Designing a minibinder against a GRAM domain-containing protein from Jeotgalicoccus

An arginine projects from a loop of this target, offering its positive charge beside a histidine-bearing strand and a patch of hydrophobic loop residues. The binder facing this site is a helical protein of 83 residues.

Target sequence: MRLNQGDIVRAGHAHMRRPMRGVEGPLYLTETALFHEGAVGPYIESVETIIDLKDIKEIKTKKSMGVIPDVIKIIMQNNDVFKFSVFKREDWIKAINQKREALSTPAEE

Starting binder: SISEEEYRRGREEVIRIAREVFREGSLEALRRKLDGLDSDAAFDRYVELIRRVIAGADPETADMLEDFLAAAYILREWKRANQ

That arginine is target R17, which initially forms salt bridges with binder D63 and D67. Both sit on helix 4, which supplies most of the interface and runs past target H15 toward F87. All structures and binding effects here are computed estimates that only experiments could confirm. Each trial changes the parent sequence, meaning the best design so far, and is compared with it.

Q: Is E20→R + F22→V + A72→V harmful or helpful to the complex with the target?

A: Helpful, the prediction says, and this becomes the parent sequence. In helix 1, binder F22 only grazes target M65, whereas the smaller valine settles against it. Binder positions 20 (helix 1) and 72 (helix 4) have no lasting target contact before or after, while binder R51 gains one with target G41. A better hydrophobic fit at M65 is plausible, but the credit cannot be divided among the changes.

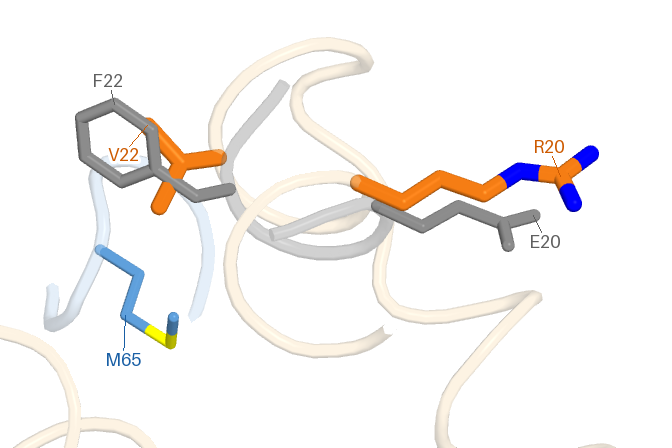
F22→V and E20→R near target M65, with old side chains in gray, new ones in orange and target residues in blue. Only one of the repeated predictions is pictured each time, with dashes for its possible hydrogen bonds; the text goes by what most predictions agree on, which may be fewer bonds.

Q: Can you tell me whether L27→F + A55→R + E77→D affects how the binder binds the target?

A: It seems to: predicted binding weakens, so the parent sequence stays. In helix 2, F27 keeps leucine's contacts with target V67 and I68 and adds M65. In helix 4, the shorter D77 still meets target F87. In helix 3, R55 gives up alanine's faint touch on target R21, which also loses its contact with binder I54 and its salt bridge with binder E66. Placing one arginine near another may unsettle that region.

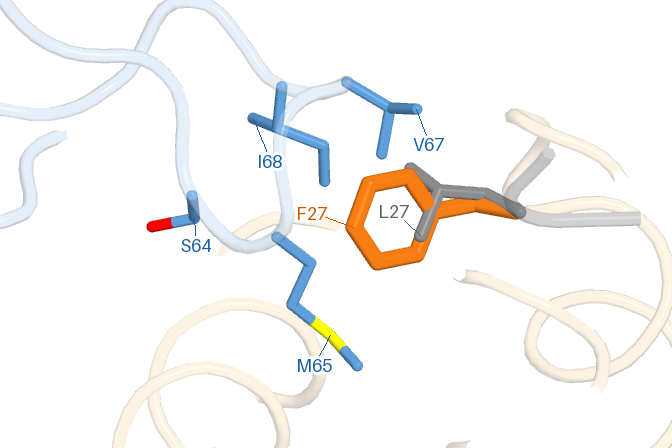
L27→F beside target S64, M65, V67 and I68.

Q: Is E48→L + R51→Q tolerated without loss of affinity?

A: Yes, and predicted affinity even improves, so both helix 3 changes enter the parent sequence. Binder L48 rests against target P42 as glutamate did, and Q51 stays against target G41 while giving up arginine's salt bridge with target E24. Uncharged side chains may suit this glycine and proline loop better. Whichever change matters more, the pair does well without that bridge.

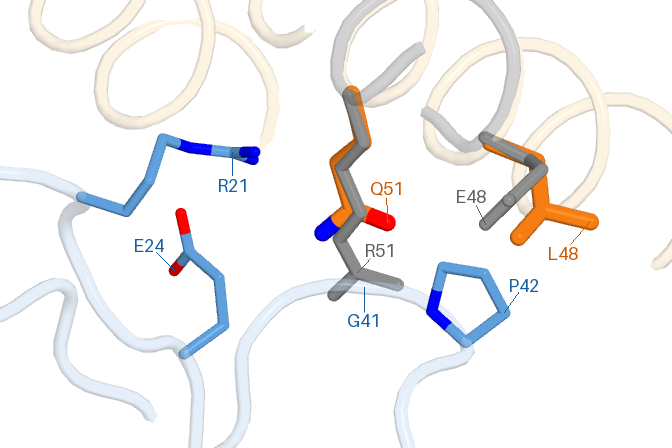
R51→Q and E48→L with target R21, E24, G41 and P42.

Q: Does I54→L + D67→E harm or help the complex?

A: It is predicted to harm it, and is dropped. Binder L54, in helix 3, still leans on target R21, and binder Q51 gains a hydrogen bond there. E67 retains the salt bridge with target R17 but loses aspartate's contacts with target S64 and M65. The longer acid may preserve the charge while spoiling the fit, though the leucine could also contribute.

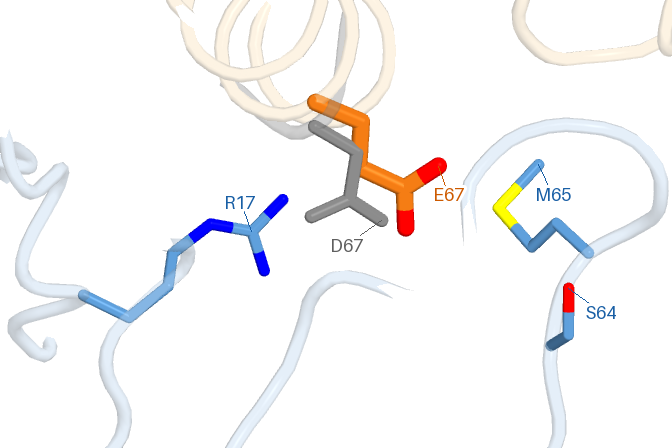
D67→E with target R17, S64 and M65.

Q: Does E66→S + E77→I affect binding?

A: It seems to: predicted binding weakens sharply, and the pair is discarded. In the parent sequence, binder E66 on helix 4 hydrogen-bonds to target H15 and the G22 backbone, lies against R17 and forms a salt bridge with R21. Binder E77 lies against target F87. The variant cannot be placed reliably on the target. Serine probably lacks the reach and charge to replace E66, but the isoleucine's effect is not separated out.

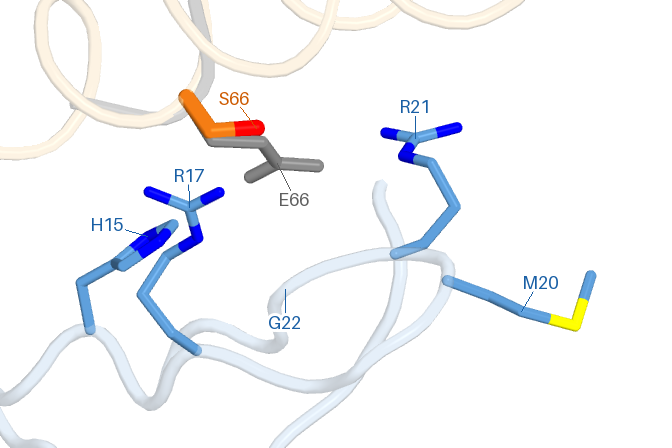
E66→S, overlaid on the parent sequence's pose, with target H15, R17, M20, R21 and G22.

Q: Is K79→R tolerated without loss of affinity?

A: Yes, with predicted affinity about unchanged, and the parent sequence keeps its lysine. Neither side chain at this helix 4 position holds a contact with the target, and both are positive, so the interface has little to notice.

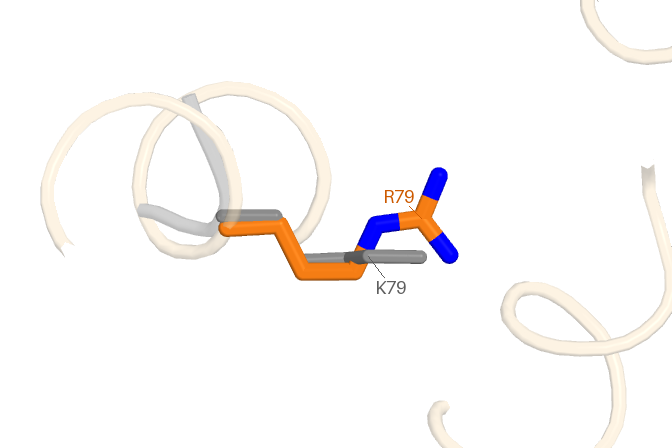
K79→R, with no target residue near enough to draw.

Q: Is D67→F + F68→Y + A81→W harmful or helpful?

A: Very harmful in the prediction, so it is set aside. These helix 4 residues all touch the target in the parent sequence: D67 at R17, S64 and M65, F68 at M65, and A81 at F87. No trustworthy arrangement emerges for the variant. Phenylalanine cannot form aspartate's salt bridge, and the added hydroxyl and bulky tryptophan may fit poorly too.

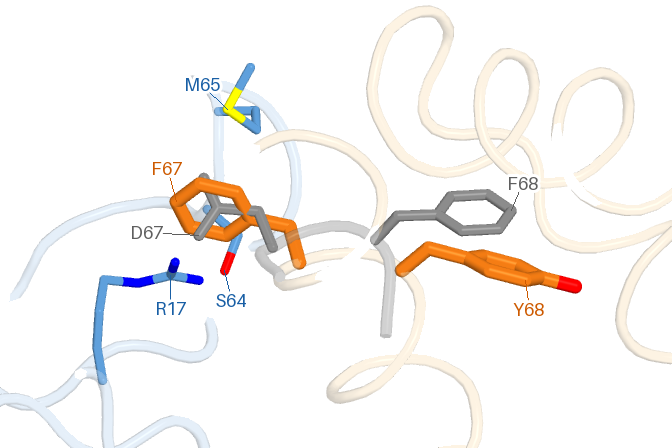
D67→F and F68→Y with target R17, S64 and M65.

Q: Can you tell me whether D67→L + L69→Y + I74→K affects binding?

A: It seems to: modelled binding is far weaker, and nothing is kept. Besides removing the acid that pairs with target R17, this enlarges binder L69, which lies against target E24. It also puts a charge in place of binder I74, which nestles among target D70, V86 and F87 further along helix 4. The variant's position is too uncertain to read contacts from, and any of these changes could be responsible.

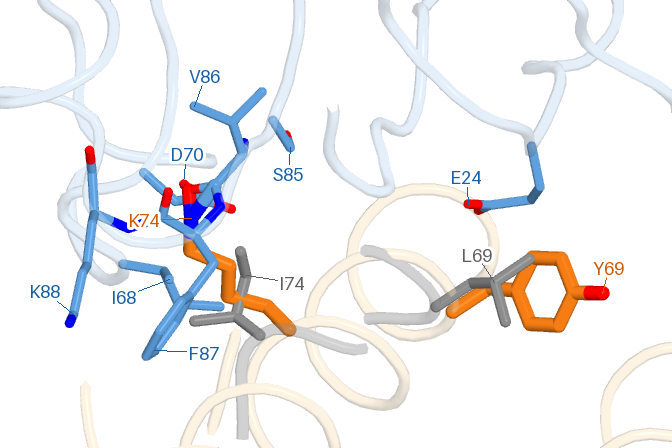
I74→K and L69→Y with target E24, I68, D70, S85, V86, F87 and K88.

Q: Is A70→K tolerated without loss of affinity?

A: No, much of the predicted affinity is lost, and alanine stays. Binder A70 sits mid-helix 4, directly against target H15. With lysine there, the model finds no dependable bound structure. This change stands alone, and suggests that a long, charged side chain has no room where the helix approaches the strand.

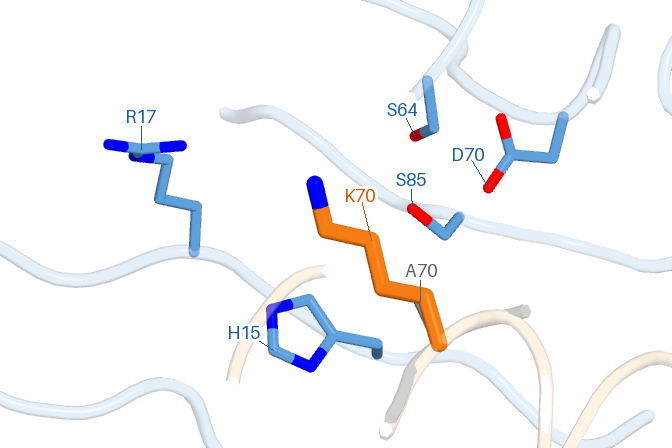
A70→K with target H15, R17, S64, D70 and S85.

Q: Does E77→N harm or help the complex?

A: It is predicted to do considerable harm, and is not adopted. Binder N77 still touches target F87, as glutamate does, so the contacts do not explain the drop. Glutamate's length, charge or greater tendency to form a helix may matter. That would fit the earlier setbacks involving aspartate and isoleucine here, though those came with other changes.

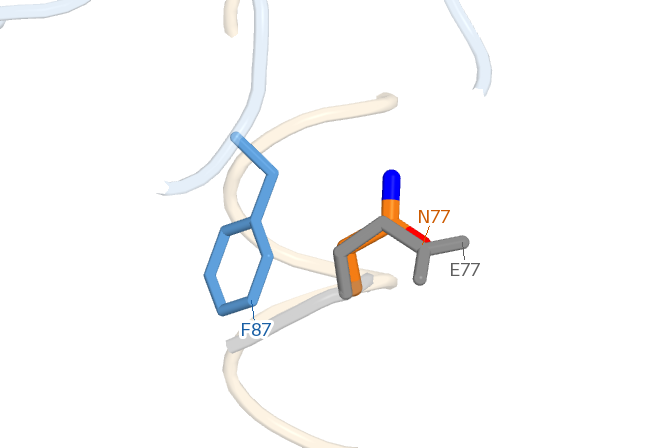
E77→N beside target F87.

Q: Does S26→L + E66→D + A70→S affect how the binder binds?

A: It seems to: predicted binding falls a long way, and the parent sequence stands. Binder S26, in a loop, brushes target V67, while leucine makes no lasting contact. D66 keeps the hydrogen bond to the target G22 backbone but loses H15, R17 and R21, suggesting that the shorter acid cannot span them. Binder S70 stays against target H15 and adds hydrogen bonds to target D70 and S85, yet these do not rescue the design. Binder V21 and F68 also lose hold of target M65.

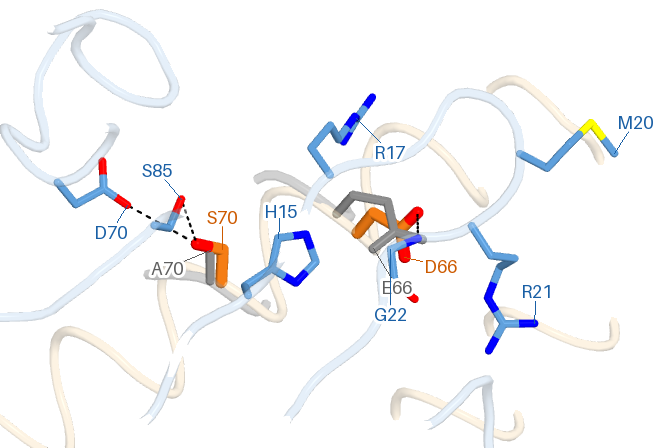
E66→D and A70→S with target H15, R17, M20, R21, G22, D70 and S85.

Q: Is V21→N + I54→W + D67→W tolerated without loss of affinity?

A: No, predicted affinity drops steeply, and the changes are discarded. Binder V21, in helix 1, gives target M65 a hydrophobic partner, a role that polar asparagine suits poorly. Large tryptophans replace binder I54 beside target R21 and binder D67 beside target R17. With no convincing complex to inspect, crowding and the missing acid are only likely explanations.

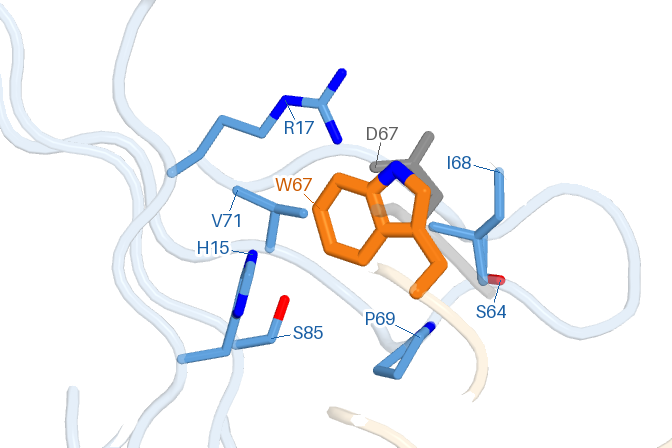
D67→W with target H15, R17, S64, I68, P69, V71 and S85.

Q: Is D67→K harmful or helpful to the complex?

A: Strongly harmful, by the prediction, so aspartate remains. Binder D67 pairs with target R17 and fits against target S64 and M65, whereas the lysine variant has no well-defined placement. Lysine is longer and would set a positive charge against arginine. Together with the other variants here, this isolated change suggests a need for a short acid.

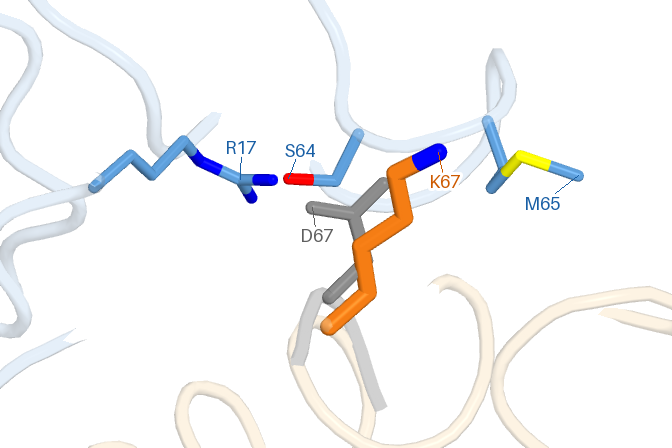
D67→K with target R17, S64 and M65.

Q: Can you tell me whether M64→F + I74→M affects binding?

A: It seems to: computed binding is much weaker, and neither helix 4 change is kept. Binder F64 meets target M65 more fully than methionine did. M74 retains target V86 and F87 but trades target D70 for S85. Elsewhere, binder Q51, D67 and E77 gain contacts with target R21, the M65 backbone and H13, respectively. However, binder I54 leaves target R21, and binder E66 loses its hydrogen bond to H15 and its salt bridge with R21. The helix may shift at the expense of more valuable interactions.

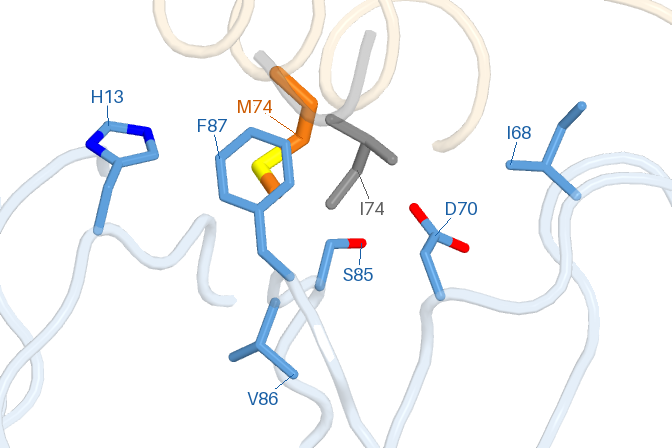
I74→M with target H13, I68, D70, S85, V86 and F87.

Q: Is L27→F + E66→K + D67→S tolerated without loss of affinity?

A: No, the predicted loss is large, and the parent sequence is retained. The changes enlarge the binder residue facing target V67 and I68, reverse the charge that pairs with target R21, and remove an acid that pairs with target R17. No credible binding position results. Losing neighboring acids against an arginine-rich loop is the likeliest cause.

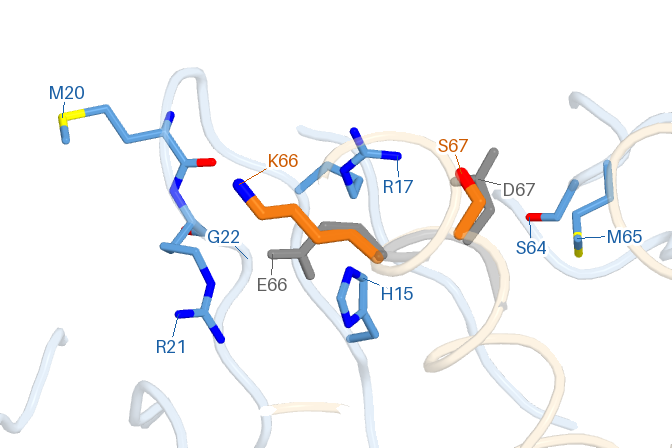
E66→K and D67→S, overlaid on the parent sequence's pose, with target H15, R17, M20, R21, G22, S64 and M65.

Q: Does R80→E harm or help the complex?

A: Neither; it is predicted to be roughly neutral, and is not carried forward. Near the end of helix 4, neither arginine nor glutamate engages the target steadily, which probably explains why even a charge reversal passes unnoticed.

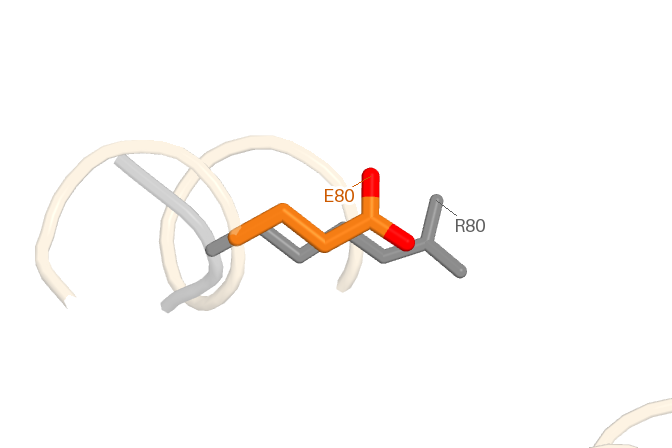
R80→E, with no target residue close enough to show.

Q: Does L27→S affect how the binder binds the target?

A: It seems to: predicted binding improves, and serine joins the parent sequence. Binder L27 rests against target V67 and I68, which serine only skims. Binder I74 and L75 now reach target I68, while binder D67 no longer nestles against target M65. A smaller side chain in helix 2 may let this target loop settle against helix 4.

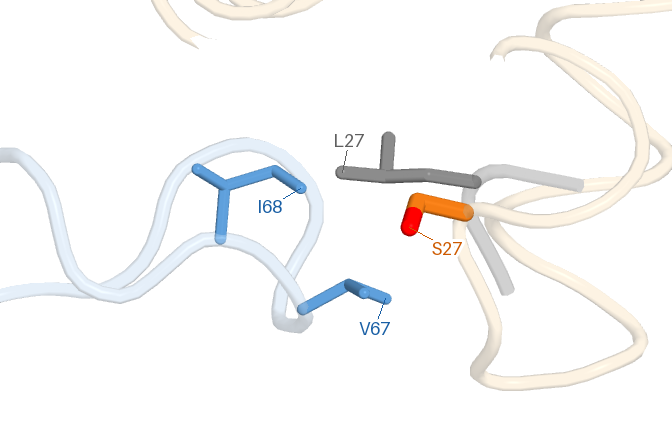
L27→S with target V67 and I68.

The best design overall carries E20→R + F22→V + L27→S + E48→L + R51→Q + A72→V. It is predicted to bind far better than the starting binder, and its interface is modelled with confidence.

Final binder: SISEEEYRRGREEVIRIARRVVREGSSEALRRKLDGLDSDAAFDRYVLLIQRVIAGADPETADMLEDFLAAVYILREWKRANQ

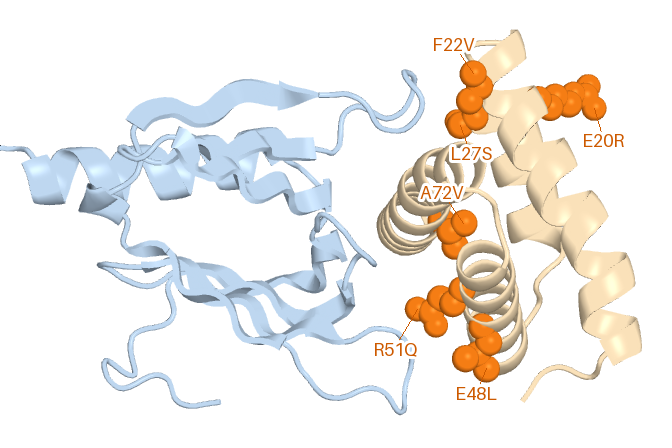
The whole final complex, with the target in pale blue, the binder in pale orange and side chains that differ from the start as orange spheres.

The predictions favor an acidic stretch on helix 4 facing the target's arginines: binder D63 and a short D67 for target R17, and a longer E66 reaching target H15, R21 and the G22 backbone. They favor a small A70 against target H15, with binder L69 and Y73 covering target E24 and H13. Binder I74, E77 and A81 gather around target F87, and glutamate matters at 77 for reasons the contacts leave unclear.

Around that core, the favored design offers hydrophobic V21, V22 and F68 to target M65, I74 and L75 to target I68, and I54 to the stem of target R21. It has uncharged L48 and Q51 at target P42 and G41, and a small serine at binder position 27. Binder positions 79 and 80 appear permissive. The predictions argue against lysine at binder 67 or 70, asparagine at 77, and combinations that shorten, remove or reverse E66, even when they add contacts elsewhere.